One tyrosine gives this site its character. It sits on a helix of our target, a hemerythrin-like domain-containing protein, where it hydrogen-bonds to the binder's backbone and offers a resting place to a proline and an isoleucine.

Here is the target: MDALDRLAEPGLDLLGRVDTLLAGGAPEGHRLWPLLRRMQVLPGEAVRGFLDLHPAPLADAGHAVRGLVREYDKVCHLLTDPAAWSGPAASAYDQARSALLRHLDEGPESLVGRLESTAGYADALADWVEGSRLALARALADVLGSAEAVRVRVATAPGAEAGTVGPLAAADVAYRVLSVLGVAYDGAETLLRQWSPSLAETTWRGPAGGPTRYDTVTRVGR

And here is our starting design, a 91-residue minibinder: RRFYIRRKGGLLKPIDEAAKEAAYELAGLAEELEEFGFPDEARALAAKARAMLESSDEKDPQEFWKEFEELLKEFIRILRRFKEEPAEEER

In silico complex, binder last:
Amino acid sequence: MDALDRLAEPGLDLLGRVDTLLAGGAPEGHRLWPLLRRMQVLPGEAVRGFLDLHPAPLADAGHAVRGLVREYDKVCHLLTDPAAWSGPAASAYDQARSALLRHLDEGPESLVGRLESTAGYADALADWVEGSRLALARALADVLGSAEAVRVRVATAPGAEAGTVGPLAAADVAYRVLSVLGVAYDGAETLLRQWSPSLAETTWRGPAGGPTRYDTVTRVGR
Amino acid sequence: RRFYIRRKGGLLKPIDEAAKEAAYELAGLAEELEEFGFPDEARALAAKARAMLESSDEKDPQEFWKEFEELLKEFIRILRRFKEEPAEEER
Repeated sequence: MDALDRLAEPGLDLLGRVDTLLAGGAPEGHRLWPLLRRMQVLPGEAVRGFLDLHPAPLADAGHAVRGLVREYDKVCHLLTDPAAWSGPAASAYDQARSALLRHLDEGPESLVGRLESTAGYADALADWVEGSRLALARALADVLGSAEAVRVRVATAPGAEAGTVGPLAAADVAYRVLSVLGVAYDGAETLLRQWSPSLAETTWRGPAGGPTRYDTVTRVGR
Repeated sequence: RRFYIRRKGGLLKPIDEAAKEAAYELAGLAEELEEFGFPDEARALAAKARAMLESSDEKDPQEFWKEFEELLKEFIRILRRFKEEPAEEER
């Protein structure tokens, strides 16, 4: 349980109240509007979604990929020696063996090379998640102790009267939270850009119908 | 459109894509070995790899990695039997 997990219950309670006050829109002209237009999400909903993003599964993915590298090293070892028997089947096996070994382990675009790049990306992503969770926890701790949080709680208490103080305080809290999330997602964009050349060098792309079609399939919702 | 949901999916895409490309290659490798022995196992492995690819957009990425690891272990098993290495089996 990290710092963000410890703050999740009181943080989501406050941000649920913030989301309620902002459901009709933020105050006109508030600096929150550029973030709302960009992110298209209210802060309570955004934090709830981000809480599901944990570094451990990504680190586990990196570990798993390195396990695959070790298993492919075993395959390469098994492919090193030529057939112990003779005849047409042995000659066909030796040809297949040599081709497989080159494909698996020869050069930076080999299967092993690409899997190592993928493991590196998974680790970098896990580090990004951990750092972003810490930054968000700091922002939550700050807003939970703020005067604006008190105003939000008062404005959402049973019997509270409508007014402008609550929505303004909610917008201020939302700005501070969504600003941190915006920075976090900018960092994620940087990671994608940084690692894309290495991952894009996976040139398994063959004739039409090969693995190269997966890039277009993952763009659902366009 | 929900910005962070699209960004979350985009962050995982390179990991998912690498796994899918490696599984596609495993299917092809299994098909190449079909001619040399164990054609039923090689064909079954290739079919499993292709089925995993066809359903990949519907799966949790961690589930996909687990399935791929199991398929790769099956491939190694087939390759060992094809090599007939008793000393490894006796350890």

That tyrosine is the target's Tyr121. The binder's first helix runs across it, while its third helix covers a largely hydrophobic stretch from the target's Val65 to Tyr93. Every structure and binding effect we discuss is computed, and none has been measured.

## Round 1: R2H and E69L

We begin with the binder's Arg2, which forms a salt bridge from the first helix to the target's Glu45, and its Glu69, which leans from the third helix on the target's Leu68. Together, R2H and E69L are expected to lower affinity. The variant has no reliable modelled pose. Losing the salt bridge may matter, but we cannot separate the mutations, and we keep neither.

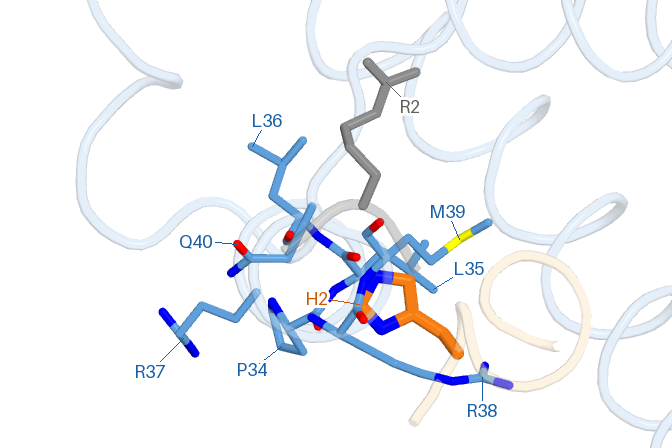
R2H is overlaid on the earlier pose near the target's Arg38, Met39 and Gln40, with the old side chain gray, the new one orange and target residues blue. In every panel, a dashed line is a polar contact in that particular model; the description keeps to bonds found in a majority of the models.

## Round 2: K13T

Lys13, on the binder's first helix, makes no lasting contact with the target. In simulations, the K13T variant is predicted to bind less favorably than the starting design. Its placement is uncertain, so contacts offer no explanation. Perhaps threonine, which branches close to the backbone, suits the helix less well.

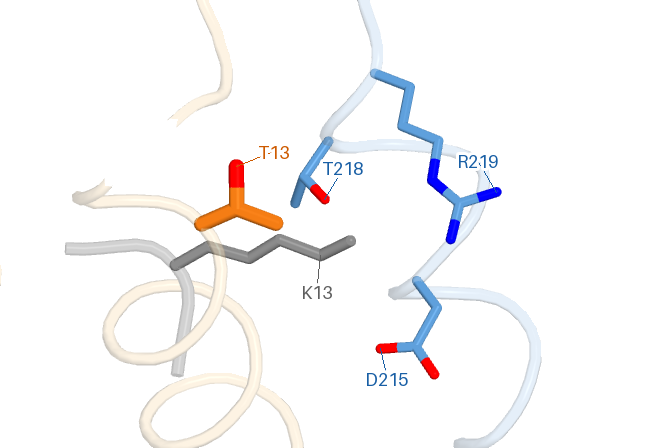
K13T is overlaid on the earlier pose, with the target's Asp215, Thr218 and Arg219.

## Round 3: P14V and K83L

The binder's Pro14 rests against the target's Tyr121 and Leu199, while its Lys83 hydrogen-bonds to the target backbone at Leu78 and Asp81. We try P14V with K83L, and predicted binding drops. No clear pose emerges. A leucine side chain cannot donate those hydrogen bonds, which is one possible cause.

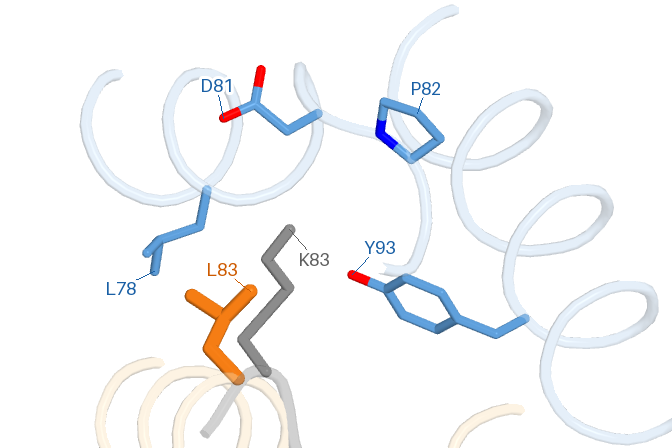
K83L is overlaid on the earlier pose beside the target's Leu78, Asp81 and Tyr93.

## Round 4: I15F and F36Q

On the binder's first helix, Ile15 nestles among the target's Thr118, Tyr121 and Ala122, and Phe36 covers the target's Ala92 and Ala96. I15F with F36Q is expected to weaken binding. We get no dependable pose, but phenylalanine may be too bulky for the first spot, or glutamine too polar for the second.

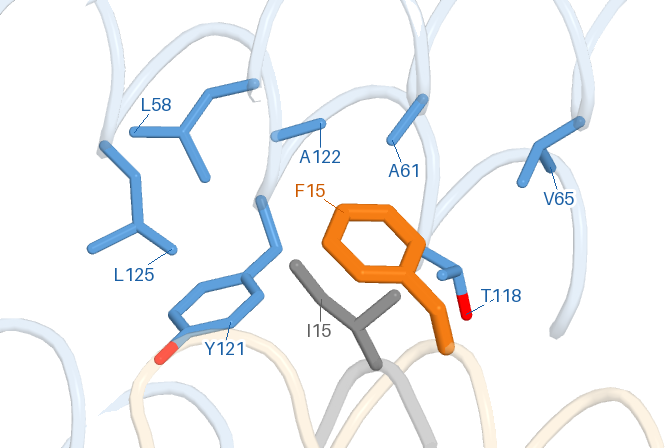
I15F appears among the target's Val65, Thr118, Tyr121 and Ala122.

## Round 5: R6F and F36R

Now the binder's Phe36, over those same alanines, changes along with Arg6, which has no steady target partner. The R6F and F36R variant is computed to bind far less favorably than the starting design. It cannot be placed with confidence. A charge over small nonpolar residues is plausibly costly, though R6F may contribute.

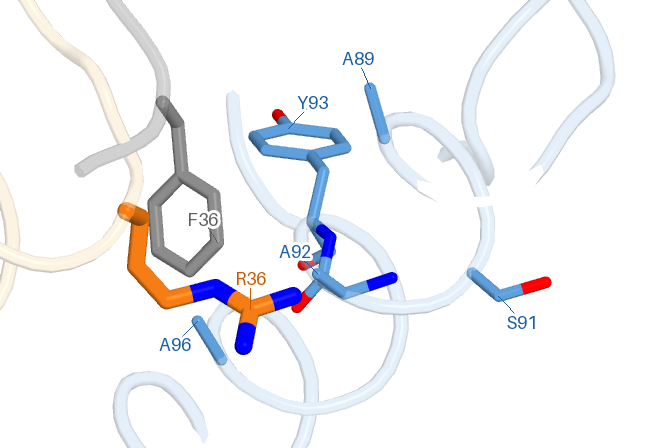
F36R is overlaid on the earlier pose near the target's Ala92, Tyr93 and Ala96.

## Round 6: P14G and E85A

We return to the binder's Pro14, against the target's Tyr121 and Leu199, and add its third-helix Glu85, which holds no regular contact. With P14G and E85A, modelled binding falls. The pose is unresolved; glycine may give up the ring's packing and loosen the helix. We still hold the starting design.

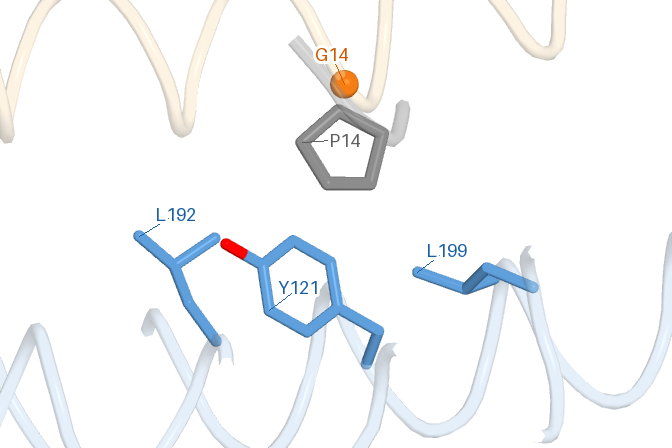
P14G is overlaid on the earlier pose by the target's Tyr121, Leu192 and Leu199.

## Round 7: I5E

Ile5, early in the binder's first helix, has no stable contact with the target. I5E is expected to raise affinity, and we carry it forward.

Glu5 finds no steady partner either, but the binder shifts. Its Arg1 gains a backbone-to-backbone hydrogen bond with the target's Gln40, its Glu21 meets Thr202, and its Tyr24 hydrogen-bonds to the backbone of Asp215. Some packing by the binder's Leu11 and Pro14 is lost. The benefit seems indirect, since local contacts do not explain it.

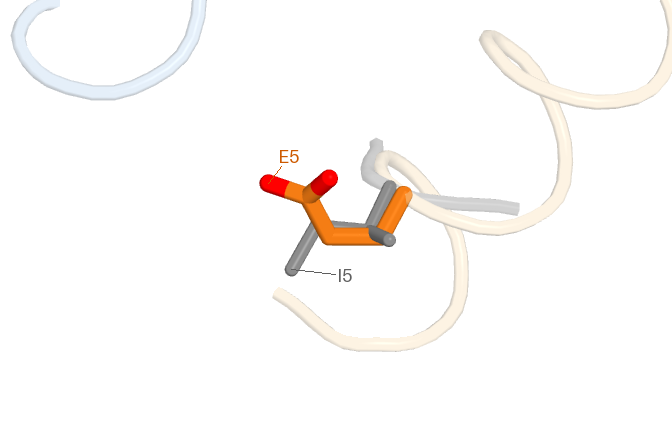
I5E is shown with no target residue near enough to draw.

## Round 8: F82Y and E90L

Late in the binder's third helix, Phe82 touches the target's Trp85 and Tyr93, while Glu90 hydrogen-bonds to that tryptophan and lies against it and Ser86. In simulations, the variant with F82Y and E90L is predicted to bind less favorably than the best design so far. Tyr82 keeps only Tyr93, and Leu90 has no lasting contact, so letting go of Trp85 is a likely reason.

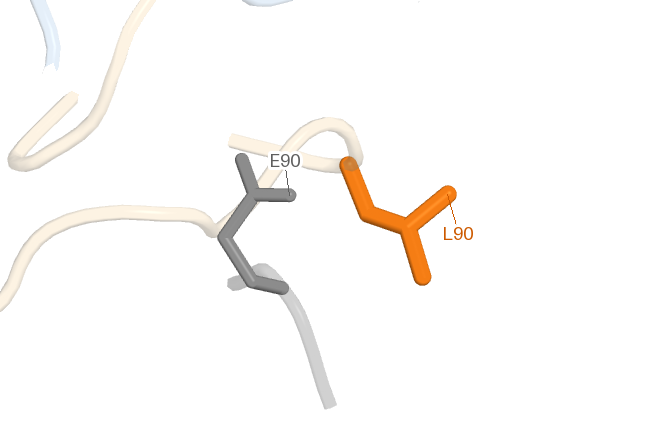
E90L is shown with the old binder overlaid on the new pose and no target residue within drawing range.

## Round 9: A18V and E69I

The binder's Ala18 sits against the target's Thr118. Its Glu69 touches the target's Leu68, close to the like charge of Glu71. We try A18V with E69I, and predicted binding drops sharply. There is no trustworthy pose to inspect. Any relief from repulsion may be outweighed by crowding at position 18, or by putting beta-branched residues into helices.

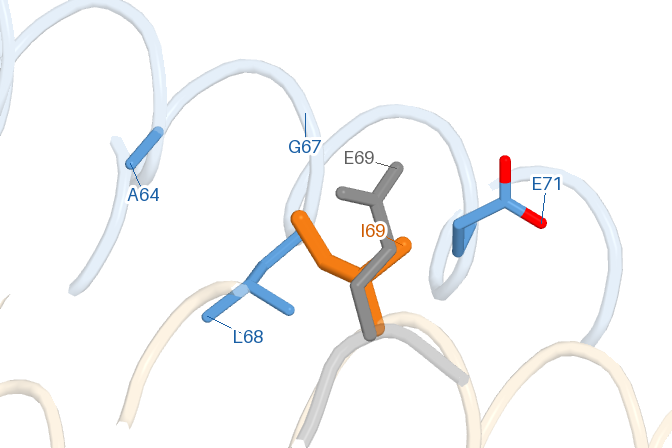
E69I is overlaid on the earlier pose near the target's Gly67, Leu68 and Glu71.

## Round 10: L11M and P86F

The binder's Leu11 supplies the backbone hydrogen bond to Tyr121 and touches the target's Ala188 and Leu192. Its Pro86, on the third helix, rests on the target's Trp85. L11M with P86F is expected to raise affinity greatly, and both join I5E.

Met11 keeps the hydrogen bond and lies among the target's Leu125, Tyr185 and Ala188, while Phe86 spreads over Ala89, Ala92 and Tyr93. The binder's Lys8 also gains a salt bridge to the target's Asp52. A flexible chain and a broad ring probably cover these nonpolar patches better, though we cannot divide the credit.

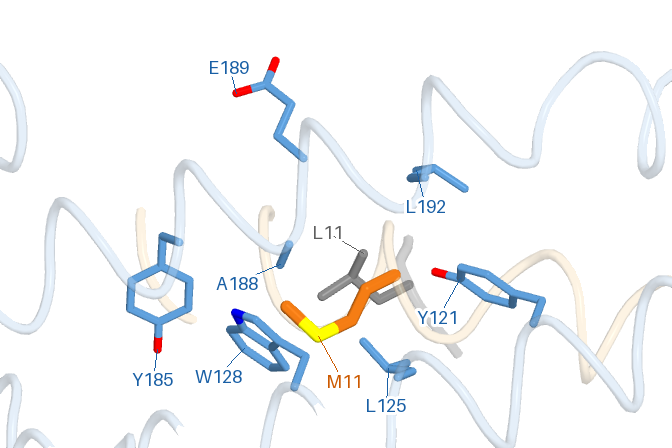
L11M appears among the target's Tyr121, Leu125, Tyr185 and Ala188.

## Round 11: A22W and L29V

Midway along the binder's first helix, the backbone of Ala22 hydrogen-bonds to the target's Tyr72, and Leu29 meets the target's His103 and Leu104. The variant with A22W and L29V is computed to bind far less favorably than the best design so far. Trp22 reaches the target's Leu68, Tyr72 and Leu115, but the hydrogen bond disappears, while Val29 keeps leucine's partners. The large ring may be disturbing a close fit.

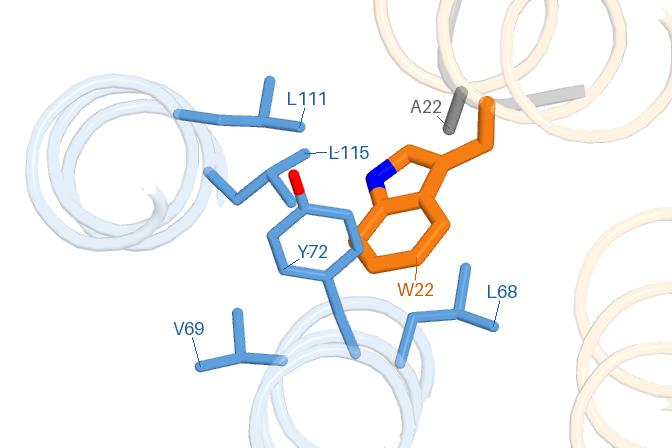
A22W appears beside the target's Leu68, Tyr72 and Leu115.

## Round 12: A18Q and L29M

Again we take the binder's Ala18, on the target's Thr118, and its Leu29, on His103 and Leu104. We try A18Q with L29M, and modelled binding falls steeply. The pose shifts: Gln18 meets the target's Arg114, Met29 meets Ala99 and Leu100, and salt bridges to the target's Glu45 and Asp52 vanish. Both larger replacements for Ala18 accompany large predicted losses, suggesting limited room, although neither comes alone.

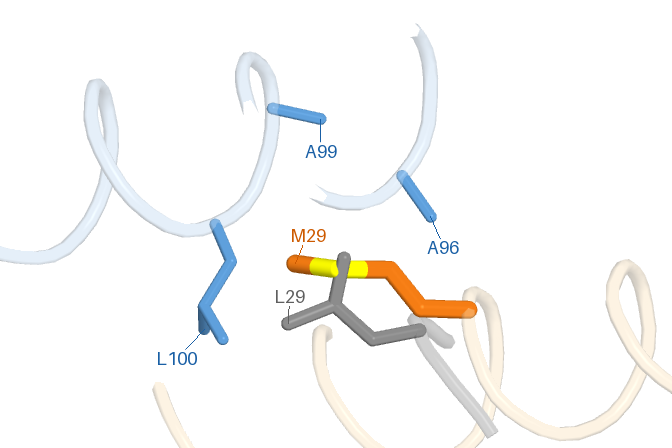
L29M is shown by the target's Ala96, Ala99 and Leu100, with the old binder overlaid on the new pose.

## Round 13: G10R and F36Y

The binder's Gly10 just grazes the target's Leu192, and its Phe36 now covers Gln95, Ala96 and Ala99. G10R with F36Y is expected to leave affinity about the same, so we do not adopt the pair. Arg10 forms a salt bridge with the target's Glu189 as the binder's Arg7 loses its own, and Tyr36 retains the alanines. This looks like an even trade.

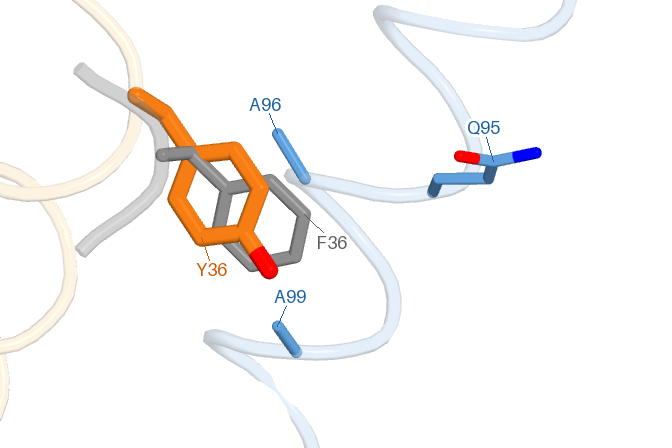
F36Y appears against the target's Gln95, Ala96 and Ala99.

## Round 14: E35Q and L79I

The binder's first-helix Glu35 has no steady target contact, while its third-helix Leu79 lies against the target's Leu78 and Leu79. In simulations, the variant with E35Q and L79I is predicted to bind far less favorably than the best design so far. Gln35 stays unengaged, and Ile79 holds only Leu78. Moving the side chain's branch may spoil the packing, though that hardly explains so large a loss.

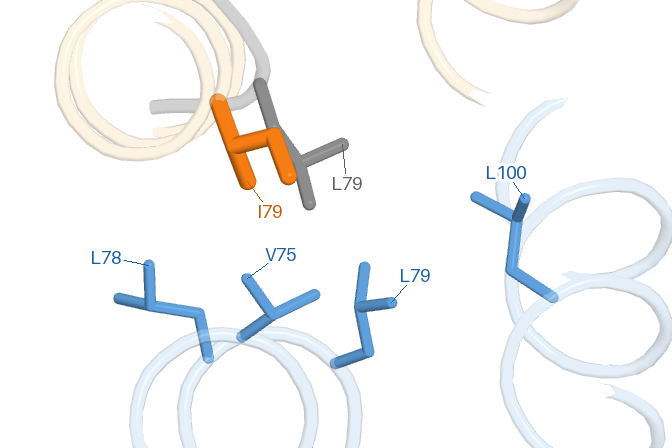
L79I appears near the target's Val75, Leu78, Leu79 and Leu100.

## Round 15: G10R and L29M

We revisit the binder's Gly10, brushing the target's Leu192, and its Leu29, against His103 and Leu104. We try G10R with L29M, and predicted binding rises, so we keep both.

Arg10 again takes over the target's Glu189 from Arg7. Met29 keeps leucine's partners and adds the target's Tyr72 and Leu100, while the binder's Glu32 gains a hydrogen bond to His103. Methionine plausibly fills this patch more fully, but notice that each mutation fares differently in other company.

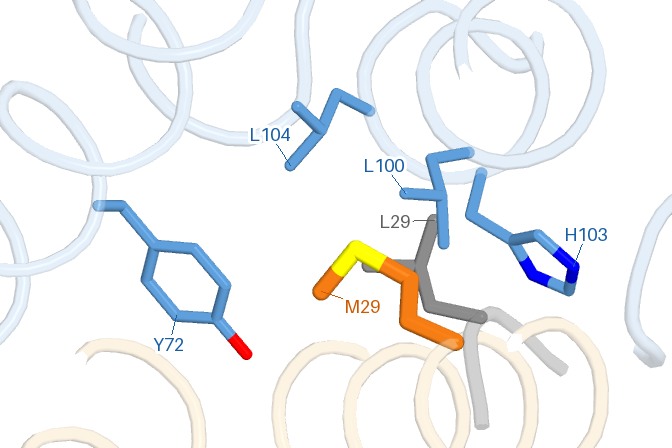
L29M appears among the target's Tyr72, Leu100, His103 and Leu104.

## What the target wants

The best design overall carries I5E, G10R, L11M, L29M and P86F, and is predicted to bind far better than the start, with a confidently modelled interface: RRFYERRKGRMLKPIDEAAKEAAYELAGMAEELEEFGFPDEARALAAKARAMLESSDEKDPQEFWKEFEELLKEFIRILRRFKEEFAEEER

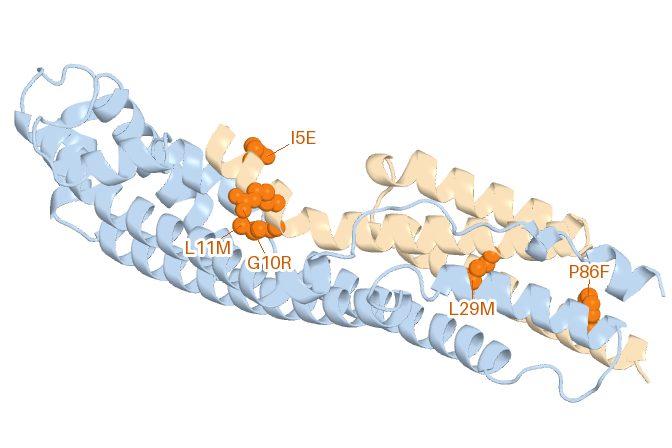
The whole final complex shows the target in pale blue and the binder in pale orange, with side chains changed from the start as orange spheres.

The predictions favor two helices with closely fitted nonpolar faces. On the binder's first helix, that means Met11, Pro14 and Ile15 around the target's Tyr121, small residues at 18 and 22, a flexible methionine at 29 and an aromatic ring at 36. Charge suits the start of that helix, with Arg10 facing the target's Glu189 and Glu5 apparently helping indirectly.

On the third helix, they favor keeping Trp65, Phe68, Leu72, Phe75, Ile76 and Leu79 as a hydrophobic strip. Beyond it come phenylalanines at 82 and 86 against the target's Tyr93, a hydrogen-bond donor at 83, and glutamate at 90 beside the target's Trp85.

With the caution that most mutations come in pairs, the predictions advise against bulk at binder positions 15, 18 and 22, a polar nonaromatic residue at 36, replacing Pro14, and adding beta-branched residues to these helices.